Mutations in a nanobody designed against an Adineta steineri condensation domain-containing protein

The target was a condensation domain-containing protein from Adineta steineri, possibly a single domain of it. The site spanned helices, strands and adjoining loops. All structures and binding changes described here were predicted by computation, not observed in experiments.

Target sequence: MTYQVISTLPLLGVERYCCLDGGWSTIAHAAHMSGNYSILIRNASTALQCLLKRHSRMRTRLRVDSNQYFLDNLQYNSEQLSSDLFFSAIEISNESWQEIVERRCNQDPYSNNGTVIFPMFHFMLLYYSQQSDDQLFHLVLFQNHCVSDGISGFILINEFLTLATTSNSLEISEPLNTEILPLLG

Starting nanobody sequence: EVQLVESGGGLVQPGGSLRLSCTTSTSIFRSLELGWYRQAPGKQRELVASINTRGSPHYADSMKGRFTISRDNARNTVFLEMNNLTTEDTAVYYCNALDLPRGKEAKMYWGQGTQVTVSS

Predicted starting complex, target first:
Amino acid sequence: MTYQVISTLPLLGVERYCCLDGGWSTIAHAAHMSGNYSILIRNASTALQCLLKRHSRMRTRLRVDSNQYFLDNLQYNSEQLSSDLFFSAIEISNESWQEIVERRCNQDPYSNNGTVIFPMFHFMLLYYSQQSDDQLFHLVLFQNHCVSDGISGFILINEFLTLATTSNSLEISEPLNTEILPLLG
Amino acid sequence: EVQLVESGGGLVQPGGSLRLSCTTSTSIFRSLELGWYRQAPGKQRELVASINTRGSPHYADSMKGRFTISRDNARNTVFLEMNNLTTEDTAVYYCNALDLPRGKEAKMYWGQGTQVTVSS
């Protein structure tokens, strides 16, 4: 997949503090909620395209070239920036939501023979197989540490929720509580 | 693979009614949540209505009781009854299926669409 780069920040000297671990650390922000989560699944693509348009940080990749690290800011293109890159919904069955999140945080984030991290954000909706429309679920935002900001994670979750419910004023609760999971090593 | 085929679109005068149908031959129809989306020229595709595996419907706020979604599991068919149509309802209508498989990622499937045109 070929993306058009509009700007690049080499991570040299002080800028390397943004990426001290070489992009291997992932932070997860979890919102615990109830309601008709399938509406969020159905509206996720529209919400994500809005977020990708608004936030150049969501279109940032980490690129490694000759042991040098670069943050590339990519041009918005809805055809290339597929929502499937930024969203998934997974049924909880034999694992806890914490185990699923921990496994995702521990995944190798690199692609392209270990030279690229992209996307650096991912929303994951974790739901339970129940018979009710008013069901507990978890919305988790994964951010690579190189582009993460603790407060901005919950701001992005709230923005996603607002965008995904704009035309469907639904009975999805405000988050019941929220958590930041520590970096897993 | 889930393949969805829409029918029932066409030209209708304002205030008129149409019934859209969407069929599939998949063996997993009863486990799918079904929906209808629409896309007007130059606009984003938007959810119109959906219906879960238990037959419980959901409607976008703008429907206000004008549209009715239903499903017939015996015939692998989902319907959208549209009443009191206005020119603002002119769009391509797409059938959609949401598969929420146990322990796996959710998947969405799309039909090819059927044109609905409301004009005098």

Numbering is sequential along each chain rather than by an antibody scheme. Mutated residues are always the binder's, and the residues they contacted are the target's. Each design was compared with the reference, the best design up to that point.

The first design put leucine in place of both Gly35 (CDR1) and Asn52 (CDR2), and arginine in place of Lys104 (CDR3). Gly35 had grazed Arg42, Asn52 had hydrogen-bonded to Asp133, and Lys104 had brushed the Ala89–Glu91 strand. This binder was predicted to bind far more loosely. No reliable pose emerged, leaving the cause unclear.

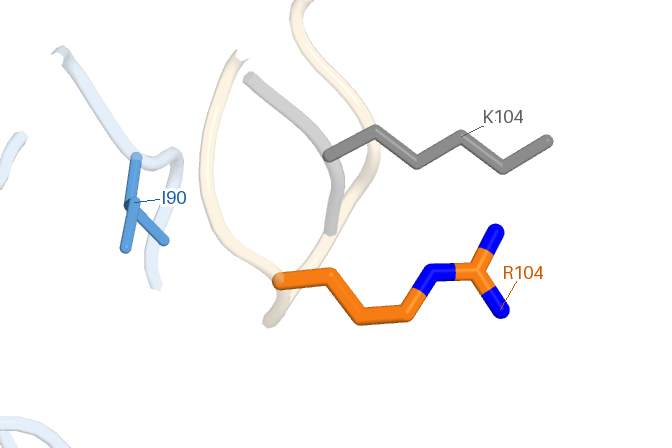
Arginine in place of Lys104 near target Ile90, with old side chains gray, new ones orange and target residues blue. Dashes in these pictures mark polar contacts in a single prediction; the description keeps to bonds found in a majority of the models.

The second design had proline in place of Arg102 and asparagine in place of Gly103, CDR3 residues whose backbones had hydrogen-bonded to Glu91. The modelled interface bound much worse and had no dependable pose. Proline lacks a backbone amide hydrogen and asparagine is less flexible than glycine, so either could have disturbed the loop.

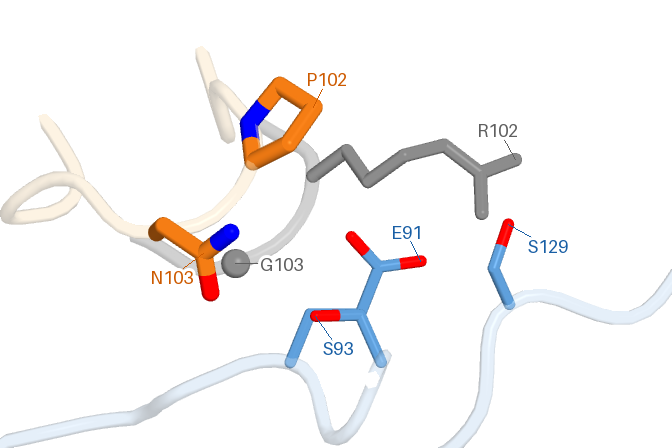
Proline in place of Arg102 and asparagine in place of Gly103, overlaid on the earlier pose near target Glu91, Ser93 and Ser129.

Glycine in place of Asn52, the partner of Asp133, was then combined with histidine in place of Glu105 (CDR3), which had rested against Ser88 and Ile90. Against the reference, predicted binding was far inferior. The pose was too uncertain to implicate either mutation.

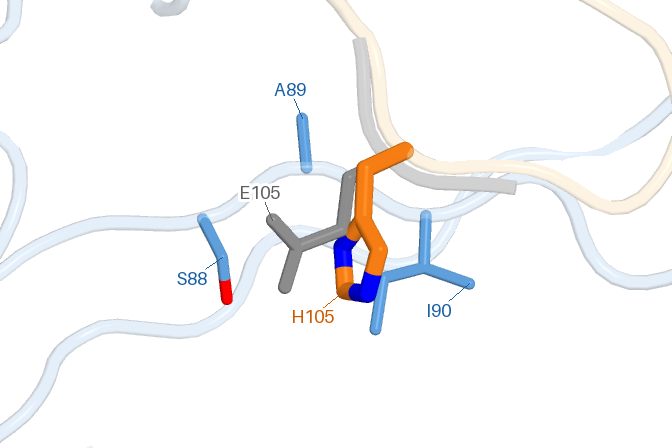
Histidine in place of Glu105 near target Ser88, Ala89 and Ile90.

Next came isoleucine in place of Leu100 and arginine in place of Met108, CDR3 residues that had lain against Tyr127 and Arg42, respectively. The binder was expected to bind much more loosely and could not be placed with confidence. Repulsion between the new arginine and target Arg42 was one possible cause.

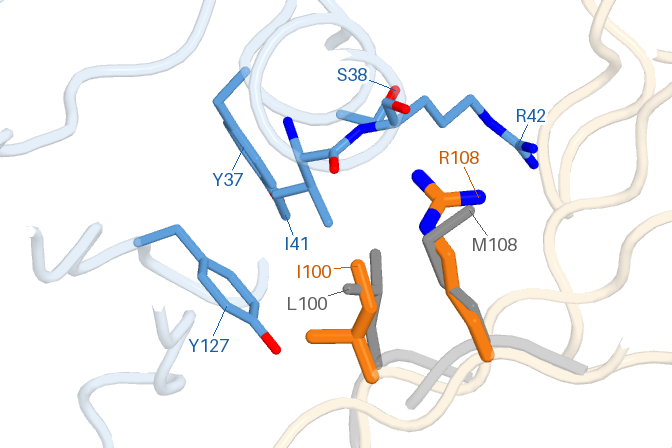
Isoleucine in place of Leu100 and arginine in place of Met108, overlaid on the earlier pose near target Ile41, Arg42 and Tyr127.

The fifth design carried threonine in place of Ser56 and asparagine in place of His58, both in CDR2, with glycine in place of Pro101 in CDR3. Ser56 had hydrogen-bonded to Asp133, His58 had contacted Ile39 and Asn168, and Pro101 had skimmed Glu91 and Tyr127. The modelled interface bound better, and this design became the reference. Thr56 made no stable contact and Asn58 kept only Ile39. However, binder Glu33 gained a salt bridge to Arg42, and the backbones of binder Tyr59 and Leu100 bonded to Asn168 and Tyr127. Removing proline may have let CDR3 settle, though no mutation was tested alone.

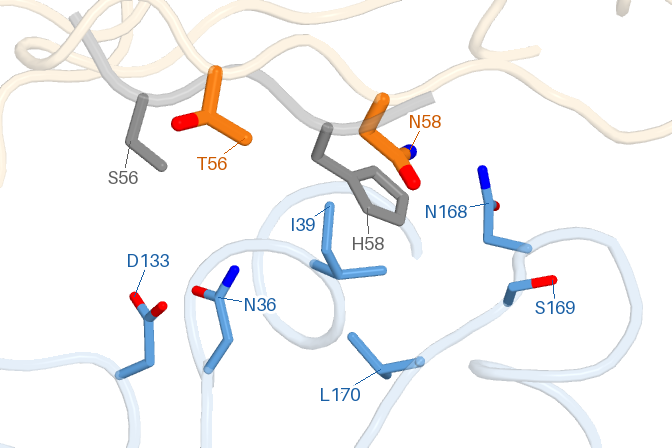
Asparagine in place of His58 and threonine in place of Ser56 near target Ile39, Asp133 and Asn168.

The sixth design had arginine in place of Lys104, at the fringe of the strand, and phenylalanine in place of Met108, which had rested on Ile41 and Arg42. Its predicted binding was superior, and both mutations were carried forward. Arg104 remained peripheral, Phe108 kept both contacts, and binder Asn52 and Thr56 formed hydrogen bonds to Asp133. A flat ring plausibly suited the nonpolar surface of Ile41 and the Arg42 side chain.

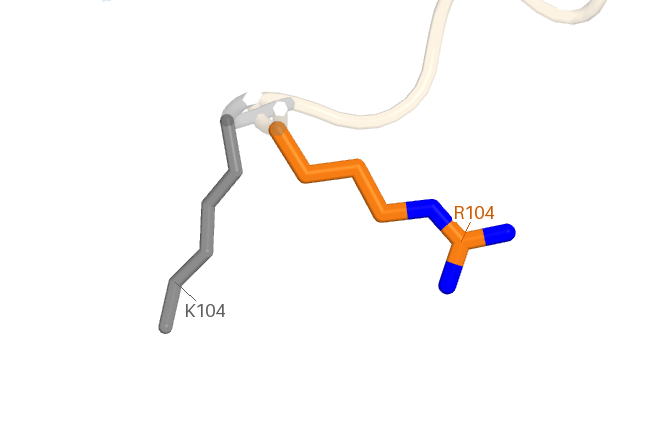
Arginine in place of Lys104, with no target residue close enough to be drawn.

The seventh design put leucine in place of Asn52, lysine in place of Arg54 (CDR2) and phenylalanine in place of Gly101. Asn52 and Arg54 had bonded to Asp133, Arg54 also to Ser132, while Gly101 had grazed Glu91. The binder was predicted to bind more loosely. Phe101 reached Ser129 and Gln131, but positions 52, 54 and 56 all lost Asp133. The new packing apparently did not repay those polar bonds.

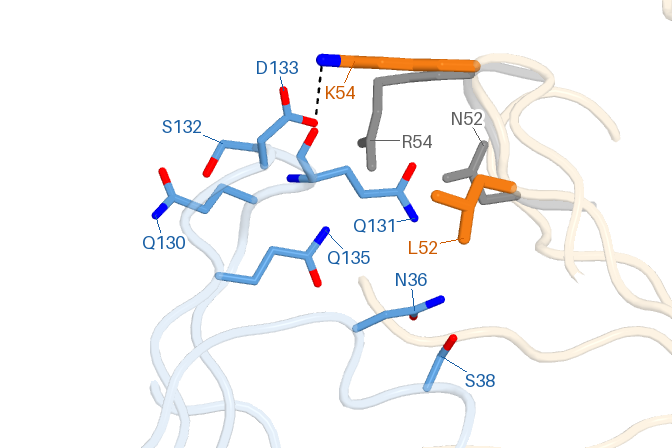
Lysine in place of Arg54 and leucine in place of Asn52 near target Ser38, Ser132 and Asp133.

Proline in place of Tyr59 (CDR2), whose backbone had bonded to Asn168, was paired with serine in place of Gly101, beside Glu91. The computed interface bound better, making this the new reference. The contacts did not explain the gain: both new residues touched the target only lightly, and binder Asn52 and Thr56 lost their bonds to Asp133. Stiffer loops may have contributed.

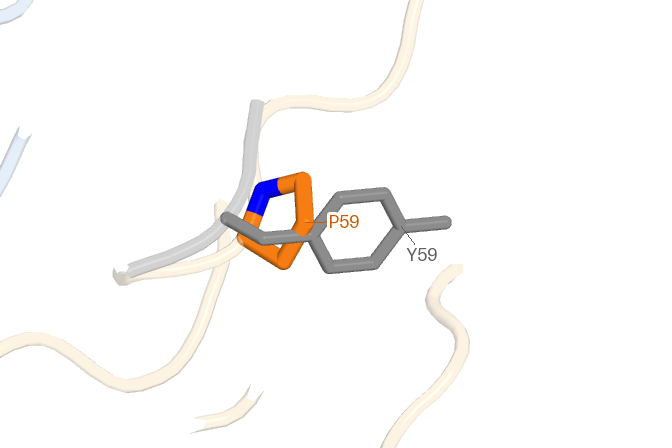
Proline in place of Tyr59, with no target residue close enough to be drawn.

The ninth design had leucine in place of Gly35, near Arg42; isoleucine in place of Leu98 (CDR3), which had rested on Ile41 and Arg42; and lysine in place of Arg104, whose backbone now paired with that of Glu91. Predicted binding was far inferior, with no trustworthy pose. As in the first design, leucine at 35 may have crowded the space around target Arg42.

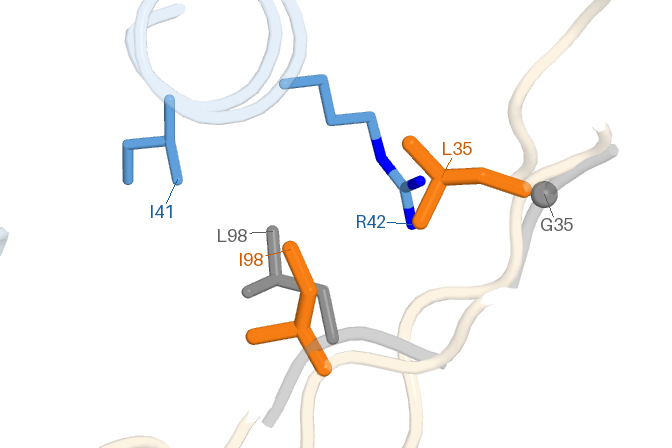
Isoleucine in place of Leu98 and leucine in place of Gly35, overlaid on the earlier pose near target Ile41 and Arg42.

The tenth design carried methionine in place of Leu34 (CDR1), tyrosine in place of Pro59 and arginine in place of Glu105. The old residues had only skimmed Arg42, Asn168 and Ser88–Ile90, respectively. The binder was expected to bind more loosely. Tyr59 restored the bond to Asn168 and Arg105 brushed Asp84 and Phe87, but binder Arg102 lost its backbone bond to Glu91, suggesting a shift in CDR3.

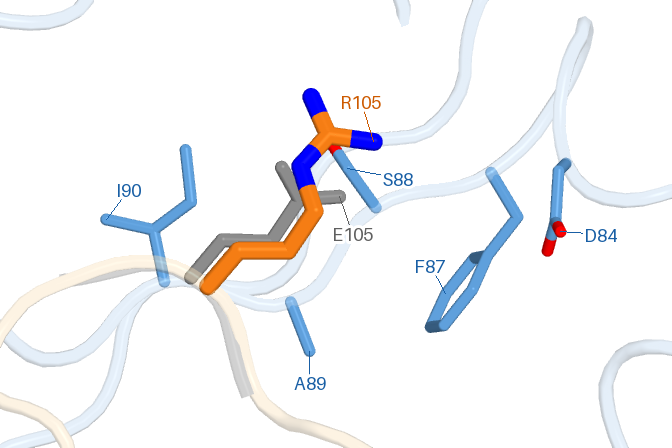
Arginine in place of Glu105 near target Asp84 and Phe87–Ile90.

Threonine in place of Ser50 (CDR2), which had lain against Arg42, was then tested with alanine in place of Glu105, at the edge of the strand. The modelled interface bound much worse. Thr50 still touched Arg42, but binder framework residues Tyr37 and Leu47 lost their hydrogen bond and packing to it. The added methyl group may have displaced the arginine.

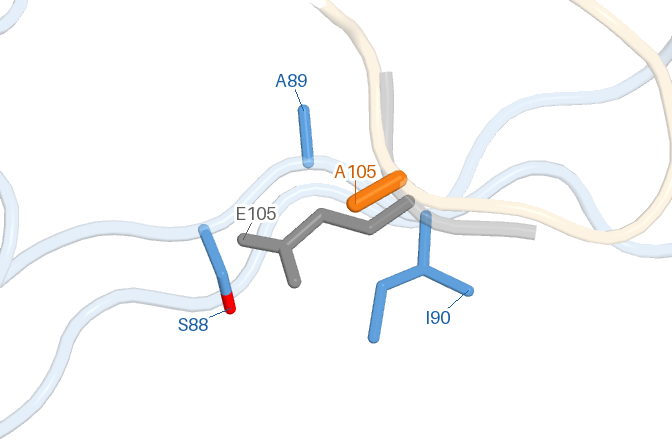
Alanine in place of Glu105 near target Ser88, Ala89 and Ile90.

The twelfth design put asparagine in place of Thr53 (CDR2), which had no lasting contact; lysine in place of Arg104, paired with Glu91; and valine in place of Phe108, on Ile41 and Arg42. Its computed binding was far inferior. Asn53 grazed Gln131 and Lys104 lost the backbone pairing. Val108 reached only Ile41, and binder Tyr37, Leu47 and Ser50 also lost contacts with Arg42. Valine was probably too short to help enclose the arginine.

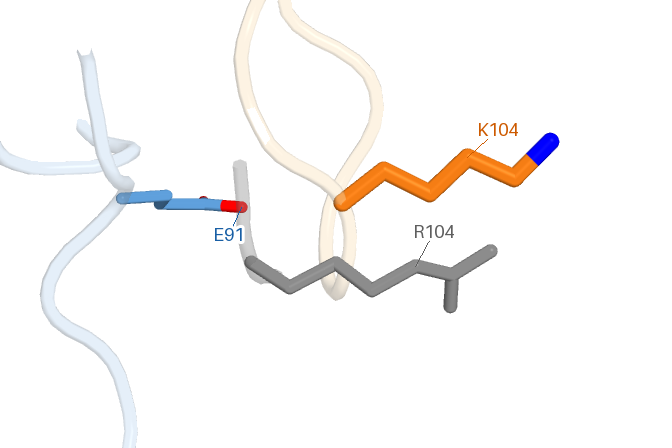
Lysine in place of Arg104 near target Glu91.

The thirteenth design had aspartate in place of Glu33 (CDR1), histidine in place of Asn58 and alanine in place of Gly103. Glu33 had bonded to Ser38 and Arg42, Asn58 had touched Ile39, and the Gly103 backbone had bonded to Glu91 and Ser93. The binder was predicted to bind far more loosely. Asp33 kept its bonds, His58 traded Ile39 for Asn36 and Glu171, and Ala103 lost Ser93. Binder Tyr37 also lost its bond to Arg42, so the damage may have been spread across the interface.

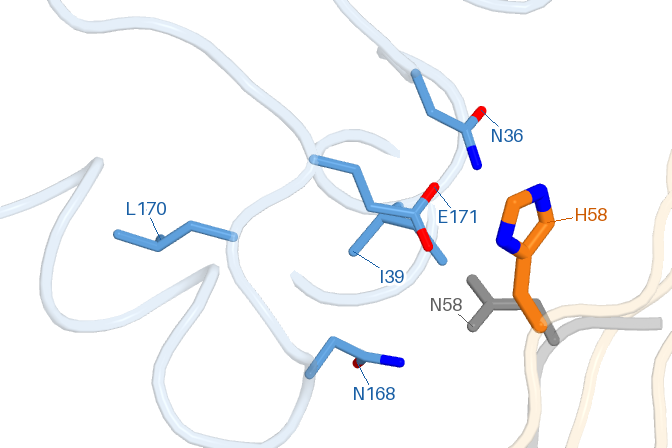
Histidine in place of Asn58 near target Asn36, Ile39 and Glu171.

Alanine in place of Pro57 (CDR2), aspartate in place of Asn58 and methionine in place of Phe108 followed. Pro57 had made no stable contact, Asn58 had touched Ile39, and Phe108 had covered Ile41 and Arg42. The modelled interface bound much worse. Met108 kept both contacts, but Asp58 only grazed Ile39, and binder framework residue Asp61 lost its backbone pairing with Ser167. A charge beside nonpolar Ile39 may have been unfavorable.

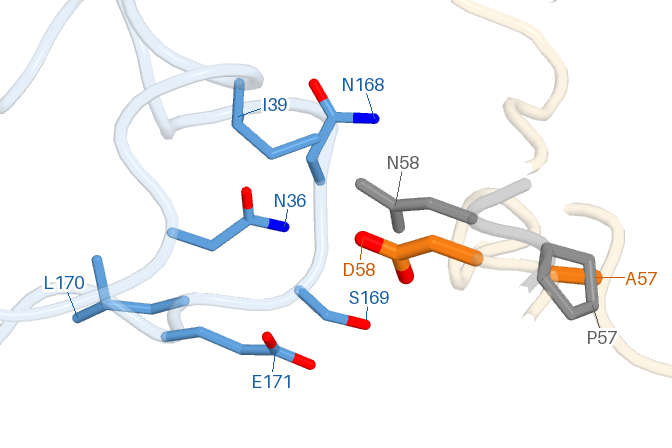
Aspartate in place of Asn58 and alanine in place of Pro57 near target Asn36, Ile39 and Ser169.

The fifteenth design carried aspartate in place of Ser101, close to Glu91, and tyrosine in place of Phe108, on Ile41 and Arg42. Predicted binding was far inferior, and the pose was unresolved. Repulsion from target Glu91 or a poorly accommodated hydroxyl group could have been responsible.

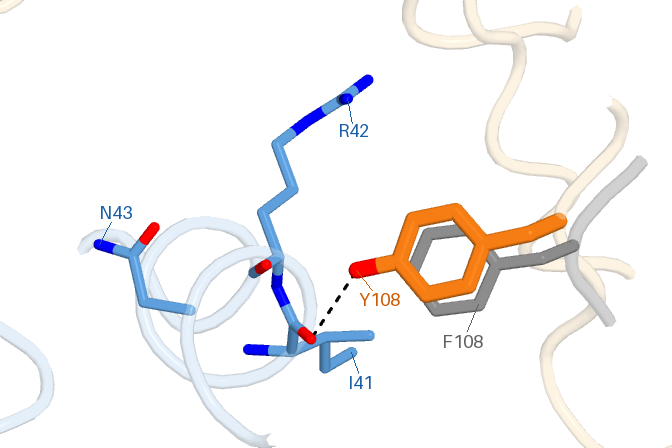
Tyrosine in place of Phe108 near target Ile41, Arg42 and Asn43.

The sixteenth design had arginine in place of Gly103, bonded to Glu91 and Ser93, and histidine in place of Ala106 (CDR3), which had paired with the Ala89 backbone and touched Tyr127. The binder was expected to bind much more loosely. His106 kept the pairing and reached Ile41 and Phe87, but positions 102–104 all lost their backbone bonds to Glu91, despite CDR2 regaining bonds to Asp133. The bulkier residues probably pushed CDR3 partly off the strand.

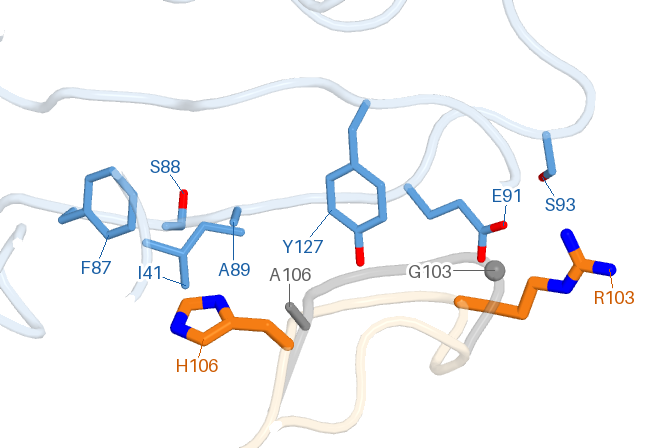
Histidine in place of Ala106 and arginine in place of Gly103 near target Ile41, Phe87, Ala89 and Glu91.

Glycine in place of Ser50, against Arg42, was combined with glutamate in place of Gly103, beside Glu91 and Ser93. The computed interface bound far worse and gave no credible pose. Every replacement of Gly103 had accompanied a large loss, suggesting that the loop needed glycine, although none was tested alone.

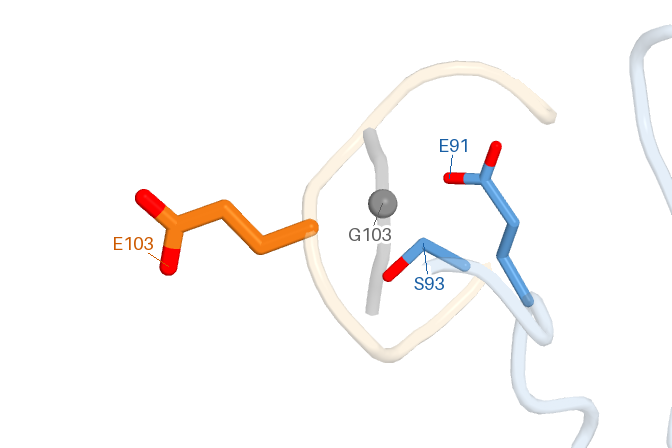
Glutamate in place of Gly103 near target Glu91 and Ser93.

The eighth design was the best overall, with a confidently modelled interface and predicted binding far better than the start. It differed from the starting nanobody by Thr56, Asn58, Pro59, Ser101, Arg104 and Phe108.

Final sequence: EVQLVESGGGLVQPGGSLRLSCTTSTSIFRSLELGWYRQAPGKQRELVASINTRGTPNPADSMKGRFTISRDNARNTVFLEMNNLTTEDTAVYYCNALDLSRGREAKFYWGQGTQVTVSS

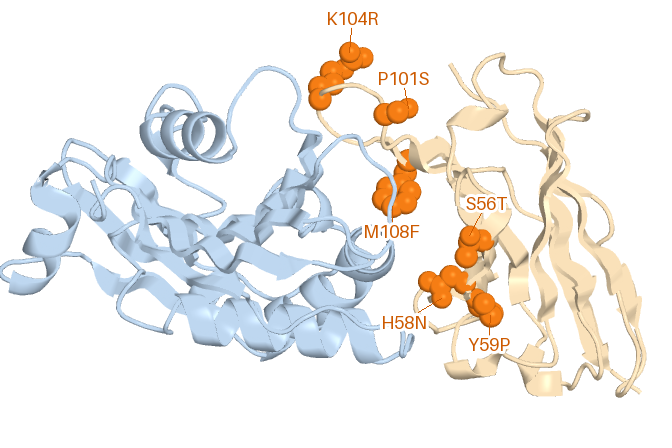
The final complex, with the target pale blue, the binder pale orange and side chains that differ from the start as orange spheres.

The predictions favored a binder that enclosed target Arg42, using acidic Glu33, hydrogen-bonding Tyr37 and Asn96, small Ser50, and nonpolar Leu47, Leu98 and Phe108, the last two also covering target Ile41. They favored CDR3 backbone bonds to target Ala89, Glu91, Ser93 and Tyr127, with Leu100, Arg104 and the compact Gly103 and Ala106. At the edges, they favored neutral binder Asn58 against Ile39, Asp61 bonded to Ser167 and Ser169, and Arg54 beside the Gln131–Asp133 loop, though hydrogen bonds to Asp133 itself were dispensable. Because mutations came in groups, the warnings are tentative: the predictions argued against bulk at binder positions 35 and 103, changes to Ser50, acidic residues at 58 or 101, and short, charged or hydroxyl-bearing side chains at 108.